Client: The target is a DUF3572 domain-containing protein from Shinella: MKRQKETPAREDADATALSILGWLAGEPELLSRFLALTGVAPGEVRNAVNDHGFLAGLVDFLMEHEPTLLAFSAATGIQPEAVVHAHAVLSGPHGGGDF

The starting nanobody, numbered sequentially along its chain, is: QVQLVESGGGLVQAGGSLRLSCAASGLTDSIFVMGWFRQAPGKEREFVAAILLGVFPNYADSVKGRFTISRDNSKNTQYLQMNSLKPEDTAVYYCAAGVTVFVIREEYYDYWGQGTQVTVSS

A model of the two together, with the target as the first chain:
Amino acid sequence: MKRQKETPAREDADATALSILGWLAGEPELLSRFLALTGVAPGEVRNAVNDHGFLAGLVDFLMEHEPTLLAFSAATGIQPEAVVHAHAVLSGPHGGGDF
Amino acid sequence: QVQLVESGGGLVQAGGSLRLSCAASGLTDSIFVMGWFRQAPGKEREFVAAILLGVFPNYADSVKGRFTISRDNSKNTQYLQMNSLKPEDTAVYYCAAGVTVFVIREEYYDYWGQGTQVTVSS
Repeated sequence: MKRQKETPAREDADATALSILGWLAGEPELLSRFLALTGVAPGEVRNAVNDHGFLAGLVDFLMEHEPTLLAFSAATGIQPEAVVHAHAVLSGPHGGGDF
Repeated sequence: QVQLVESGGGLVQAGGSLRLSCAASGLTDSIFVMGWFRQAPGKEREFVAAILLGVFPNYADSVKGRFTISRDNSKNTQYLQMNSLKPEDTAVYYCAAGVTVFVIREEYYDYWGQGTQVTVSS
């Protein structure tokens, strides 16, 4: 059985999710809402960034509210299409892995 | 137990540039965010810039486009490149480090340097 490894599409999606977190760090009201929805305490985020469910949750948070997605895009230069692609990759059965 | 040492402050003419450095030492593995704050005479200390995970910058509106924060992972050192300096940028600049995900408020930073003076003459 082949060892599971991340694909280029999965690596790009993870990077997009982390960019959302990086932007939320400067948006305390939005970040607080996201953390409340996930049940993750601010001090727990350091470990949570390695969790695929947490990364998918970041993308979902933007996908669920178009004005927030557009604010992220304007602030970071990351196009909404990249977030849409990250959503598709992270919510698939294996996140674009070799299954 | 983290110690932060700032350097690179000084006197510069308006329109000039300076690069501040902040070297971190001690138990640095817990640091999640590093940032810069500044305090001008008679004013409250204010947020300038921060970098989350060593890669994601955040800036105050007043410095956006003029200042760039970066980190050299090999040296546990962050830098604040300050271009197009204005007299209004005159302040003591403080390096700070925190273990949480929030970057804008000073209350989220656990460790502070002693500060370095930046003076911009007109």

Consultant: All structures and effects on binding here are computed predictions, untested by experiment.

Client: The first round is N58H in the binder's CDR2, where N58 hydrogen-bonds to the backbone of target G22. Which is predicted to bind more strongly, the variant or the starting design?

Consultant: Neither; they look equivalent, so the starting design remains the current lead. H58 keeps the hydrogen bond and rests against target A25, while binder L52 loses its packing with target L21. Either side chain can donate a hydrogen bond, which may explain the tie.

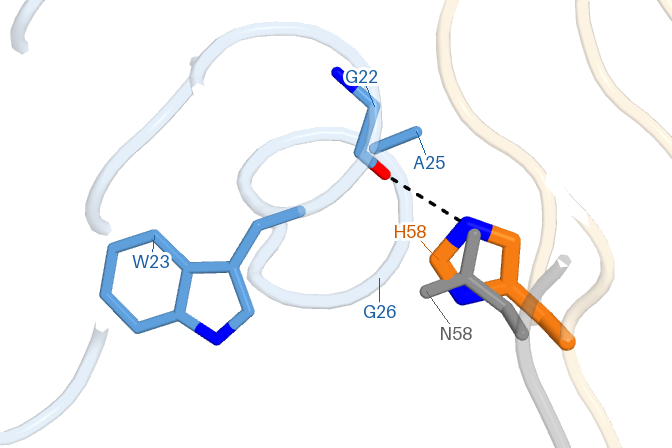
N58H, with the old side chain in gray, the new one in orange, and target G22, W23, A25 and G26 in blue. Only one of the repeated predictions is pictured each time, with dashes for its possible hydrogen bonds; the discussion ignores those that don't recur across predictions.

Client: In CDR3, binder V103 lies against target A25, and their backbones share a hydrogen bond. Does V103G strengthen the predicted hold?

Consultant: No, modelled binding gets far weaker, and valine stays. The variant has no reliable placement on the target. Glycine removes the side chain and frees the backbone, probably costing both packing and loop shape.

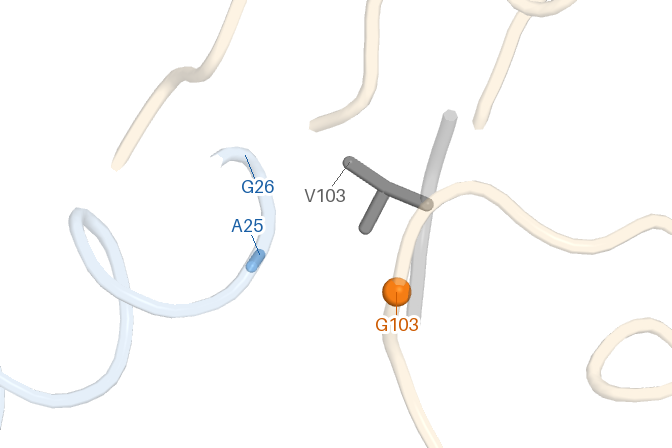
V103G beside target A25 and G26.

Client: Binder F102, also in CDR3, contacts target P28, L31, L35 and P42. In what direction, if any, would F102V move predicted binding?

Consultant: Upward, and this becomes the current lead. V102 only grazes target L31, and binder V103 loses its backbone bond to target A25, but binder T100 and I104 gain contacts with target G43 and P28, respectively. A smaller side chain may let the rest of the loop settle better.

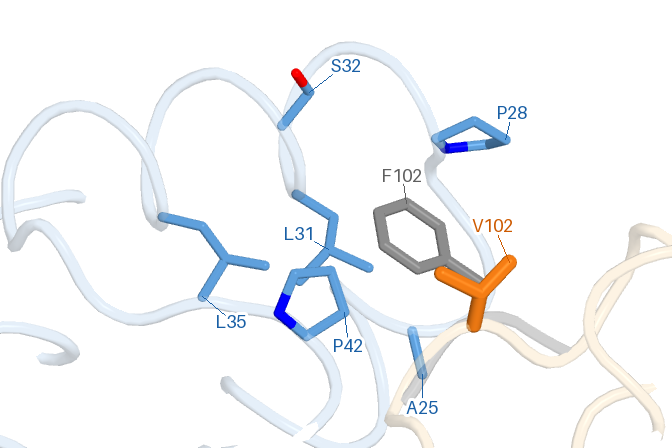
F102V among target A25, P28, L31, S32, L35 and P42.

Client: Binder F56 in CDR2 covers target L18, S19 and G22. I'd welcome your opinion on whether F56D pushes predicted affinity up or down.

Consultant: Down, by a long way, so F56 is kept. No dependable bound arrangement emerges. Target G22 has no side chain, leaving a flat stretch of helix that plausibly suits a ring much better than a small charged group.

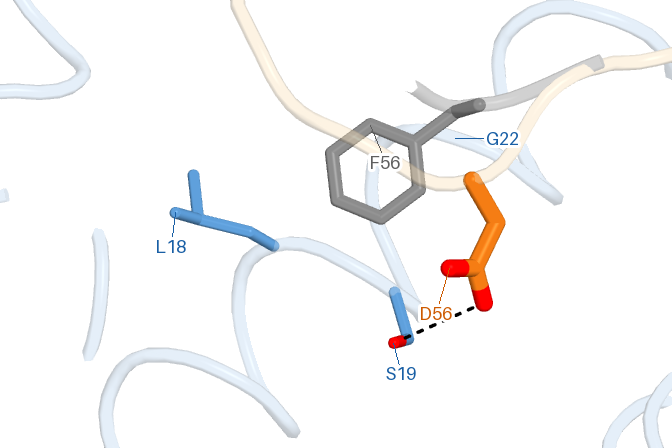
F56D facing target L18, S19 and G22.

Client: In CDR1, binder F32 leans on target V45 and R46. How does F32D rank against the current lead?

Consultant: The current lead is predicted to bind more strongly, and it stays. D32 forms a salt bridge with target R46, and other contacts appear, including a backbone hydrogen bond from binder I31 to that arginine. But the ring's packing is gone, binder F56 loses target S19, and binder T100 loses target P42 and G43. The new polar contacts apparently cannot repay the lost packing.

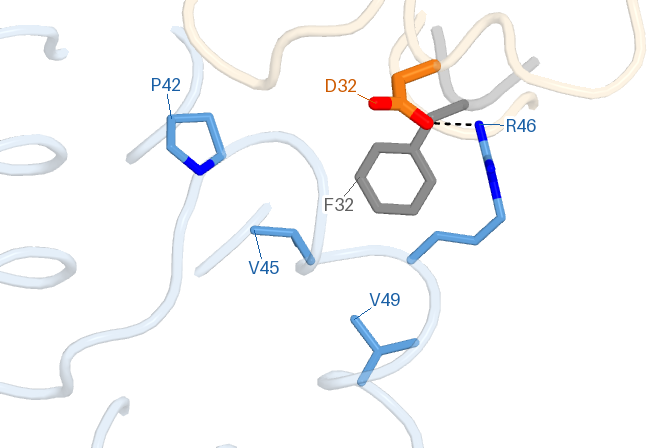
F32D near target P42, V45, R46 and V49.

Client: Binder V102 just brushes target L31. Does V102A tighten the modelled grip?

Consultant: No, predicted binding weakens, so valine remains. A102 lightly touches target A25 and L31. Binder T100 trades its contact with target G43 for a hydrogen bond to the backbone of target P42, and binder V101 stops packing against that proline. If phenylalanine is too bulky here, alanine may be too small to support the loop.

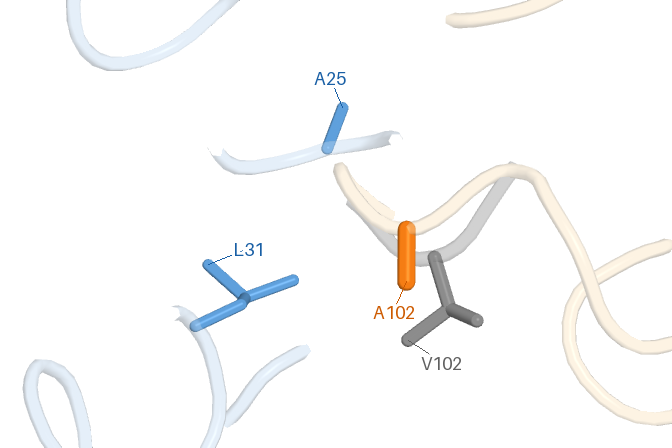
V102A beside target A25 and L31.

Client: Returning to binder F56, which lies across target L18, S19 and G22, which way would F56S move binding?

Consultant: Sharply downward in the prediction, and it is dropped. The variant finds no convincing position on the target. Since neutral serine suffers as aspartate does, losing the large nonpolar ring is a likelier cause than charge alone.

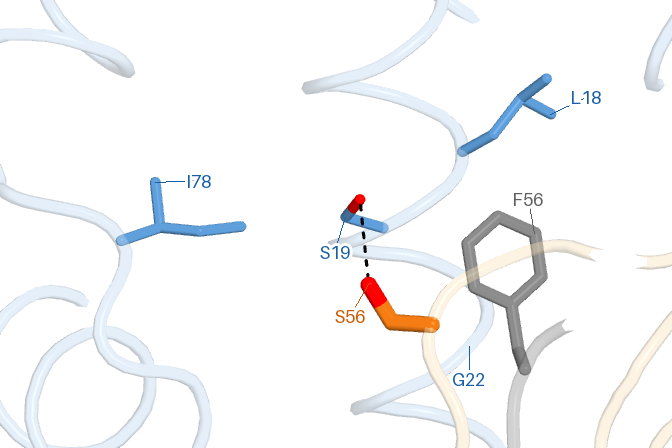
F56S with target L18, S19, G22 and I78.

Client: Binder L52 in CDR2 rests on target L21. Would you expect L52Q to push affinity up or down?

Consultant: Far down, by prediction, so L52 stays. There is no trustworthy complex from which to read new contacts. Glutamine probably places a polar amide against a nonpolar surface that cannot satisfy its hydrogen bonds.

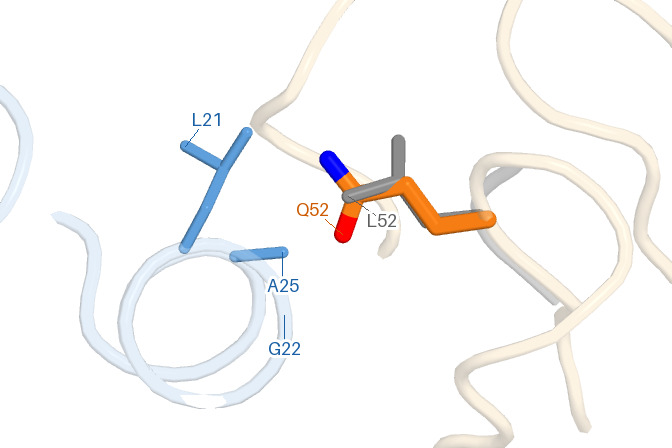
L52Q near target L21, G22 and A25.

Client: This round combines T100S+I104L in CDR3. Binder T100 touches target P42 and G43, while binder I104 touches target G26 and P28. Which binds more strongly, the variant or the current lead?

Consultant: The variant appears stronger in the model, and both substitutions are carried forward. S100 keeps target P42, L104 keeps target P28, and binder V99 now meets target R46. The loop may fit more comfortably, but neither substitution can be credited on its own.

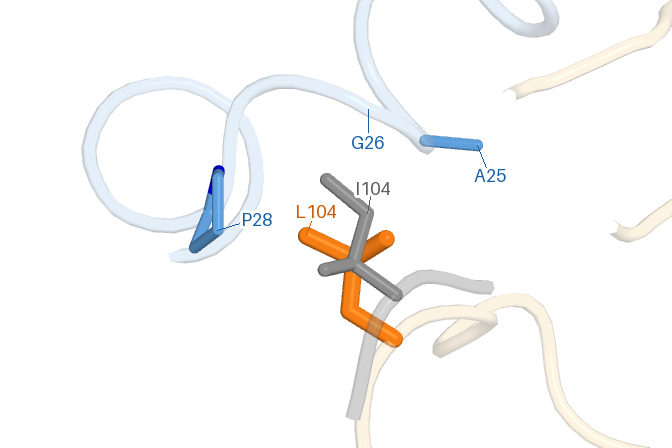
I104L beside target A25, G26 and P28.

Client: Binder V101 nestles among target L21, L31, P42 and V45, with a hydrogen bond between its backbone and that of P42. Binder V103 sits on target A25. Does V101F+V103S strengthen the hold?

Consultant: No, predicted binding is much weaker, and the pair is set aside. No credible binding geometry emerges. Crowding at binder position 101 or lost nonpolar contact at 103 could be responsible, and this round cannot separate them.

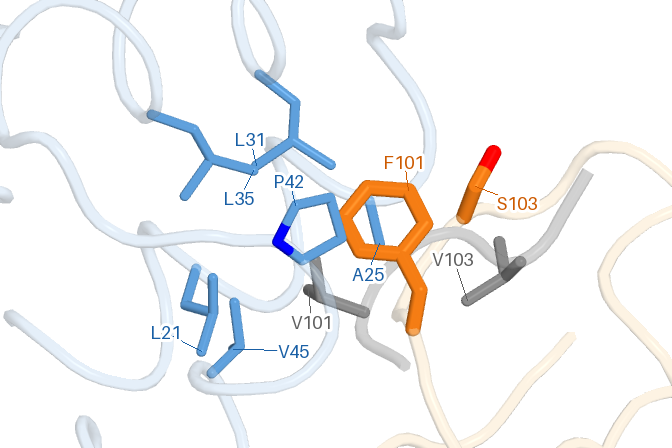
V101F+V103S among target L21, A25, L31, L35, P42 and V45.

Client: Take V101F alone, replacing the binder valine enclosed by target L21, L31, P42 and V45. Where does binding go?

Consultant: Steeply downward in the model, so V101 is retained. Again the binder cannot be placed with confidence, so this substitution is enough to do the damage. The hydrophobic pocket seems to have room for valine but not for an aromatic ring.

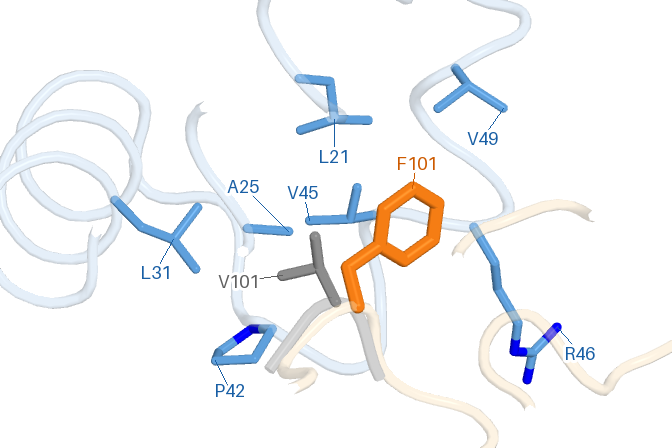
V101F laid onto the earlier design's pose, with target L21, A25, L31, P42, V45, R46 and V49.

Client: Binder L53 in CDR2 makes only glancing contact with target L18. In your view, does L53M raise or lower affinity?

Consultant: It raises predicted affinity and joins the current lead. M53 lightly touches target L18, L21 and V49, while binder V99 eases away from target R46. Flexible methionine may follow this nonpolar surface better, though such faint contacts explain the gain only in part.

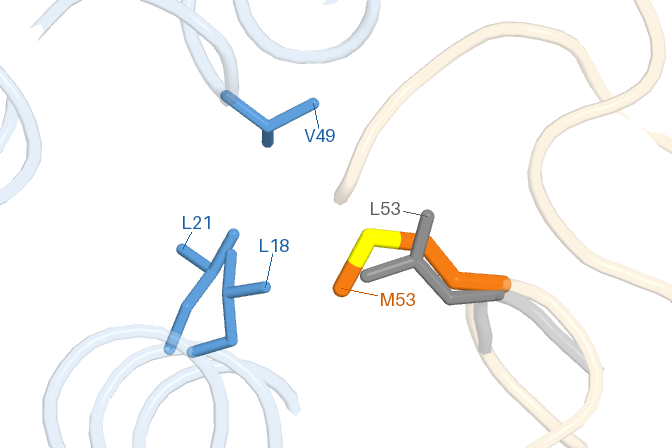
L53M facing target L18, L21 and V49.

Client: Binder S30 in CDR1 skims target R46. How would you rank S30G against the current lead?

Consultant: They look equivalent in predicted binding, so S30 stays. The backbone of G30 hydrogen-bonds to target R46, and binder V99 settles against that arginine again. Extra contacts with this flexible side chain may be worth little.

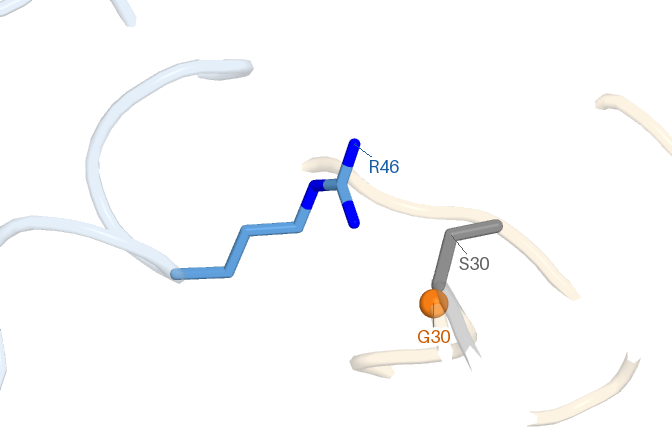
S30G beside target R46.

Client: In the current lead, binder L52 lightly touches target L21, G22 and A25, and binder V99 in CDR3 grazes target G43 and R46. Does L52I+V99A improve the hold?

Consultant: No, computed binding gets weaker, and neither is kept. I52 presses on target G22 and A25, and A99 on target R46, but binder L104 loses a contact with target G26. Isoleucine branches closer to the backbone and might shift the binder on the helix, although the alanine could also contribute.

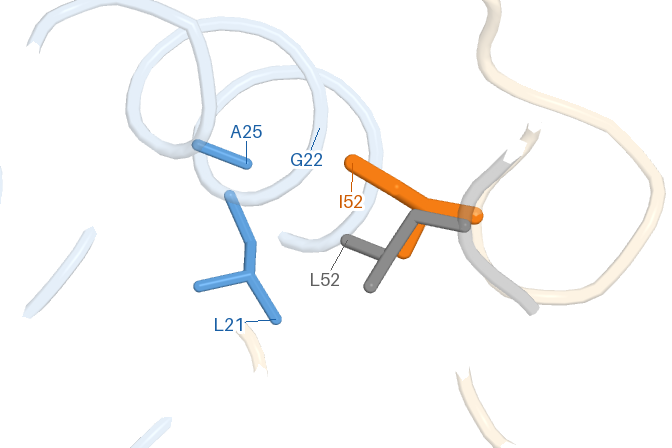
L52I near target L21, G22 and A25.

Client: With binder V99 only just reaching target G43 and R46, in what direction would V99T move binding?

Consultant: In no direction; predicted binding stays put, as does the current lead. T99 makes the same faint contacts. Threonine is shaped much like valine, and its hydroxyl is probably tolerated because the position is so loosely engaged.

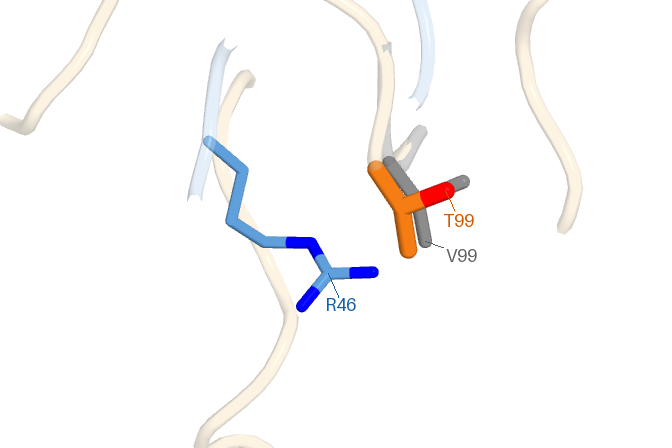
V99T beside target R46.

Client: Binder V103 still rests on target A25. What is your opinion of V103S by itself: affinity up or down?

Consultant: Down, heavily, in the prediction, so valine stays. As with glycine, no reliable complex results. Both replacements lack valine's branched, nonpolar side chain, which likely covers target A25 and helps hold the loop in shape.

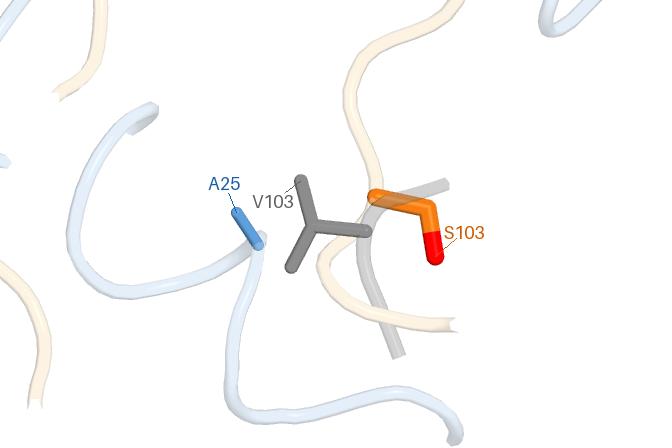
V103S facing target A25.

Client: Binder V102 now lies against target P42. Which binds more strongly, V102M or the current lead?

Consultant: Neither; the predictions are about level, and V102 remains. M102 keeps target P42 and adds target L31, while binder V99 closes on target R46. Taken with phenylalanine and alanine, this suggests the position prefers an intermediate nonpolar side chain, with no reward for extra contact alone.

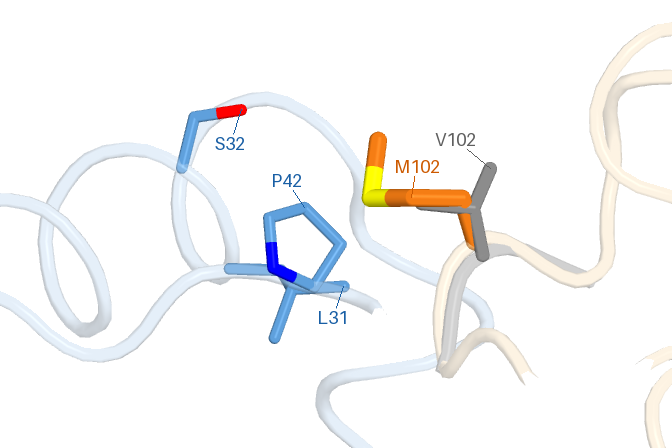
V102M near target L31, S32 and P42.

Client: Does V99P, at the binder valine that brushes target G43 and R46, strengthen the grip?

Consultant: No, modelled binding stays roughly where it is, and the current lead stands. P99 sits against target R46, while binder S100 loses its packing with target P42. The gain and loss may offset each other.

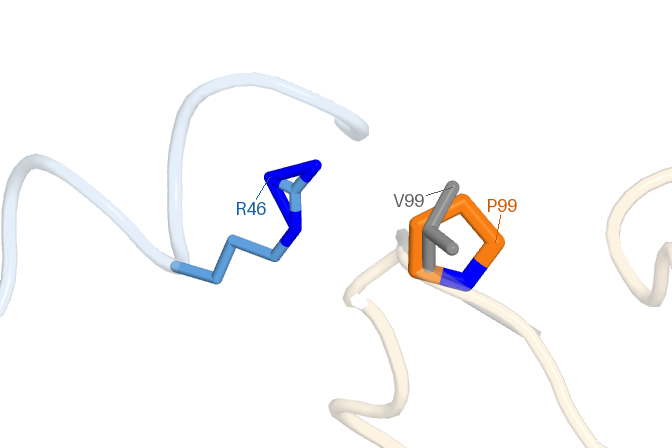
V99P beside target R46.

Client: Which design comes out best overall?

Consultant: The one carrying L53M+T100S+F102V+I104L. It is predicted to bind far better than the starting nanobody, with a confidently modelled interface. Its sequence is: QVQLVESGGGLVQAGGSLRLSCAASGLTDSIFVMGWFRQAPGKEREFVAAILMGVFPNYADSVKGRFTISRDNSKNTQYLQMNSLKPEDTAVYYCAAGVSVVVLREEYYDYWGQGTQVTVSS

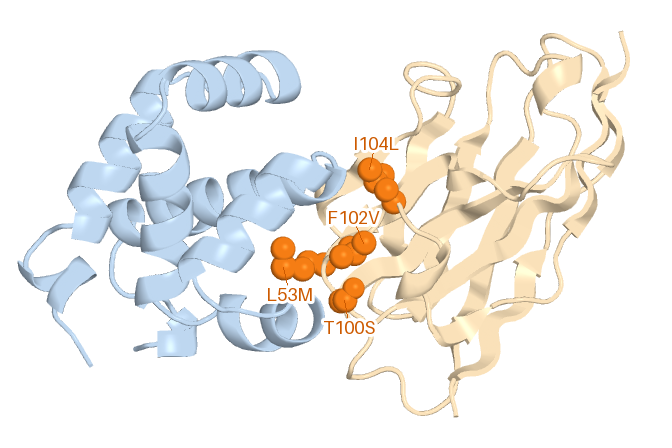
The whole final complex, with the target in pale blue, the binder in pale orange, and the side chains that differ from the start as orange spheres.

Client: What does this target want from a binder?

Consultant: The predictions favor nonpolar side chains sized to fit its helices. In CDR3, they favor a compact V101 in the pocket of target L21, L31, P42 and V45, backbone-bonded to P42, and V103 over target A25. Between them, valine or methionine does better than a ring or alanine. Binder S100 and L104, favored as a pair, flank this stretch, the first on target P42 and the second on target G26 and P28.

In the other loops, the predictions favor aromatic rings, with binder F56 across target L18, S19 and G22, and binder F32 against target V45, R46 and V49. They also favor keeping leucine at binder position 52 and placing methionine at 53. Binder N58 hydrogen-bonds to the backbone of target G22 and G26, and histidine looks equivalent there in the starting design. Binder positions 30 and 99 tolerate the single substitutions tried.

What the predictions argue against is enlarging binder V101 to a ring, reducing V103 to glycine or serine, and putting polar or charged side chains at binder positions 32, 52 or 56, even when a salt bridge is on offer.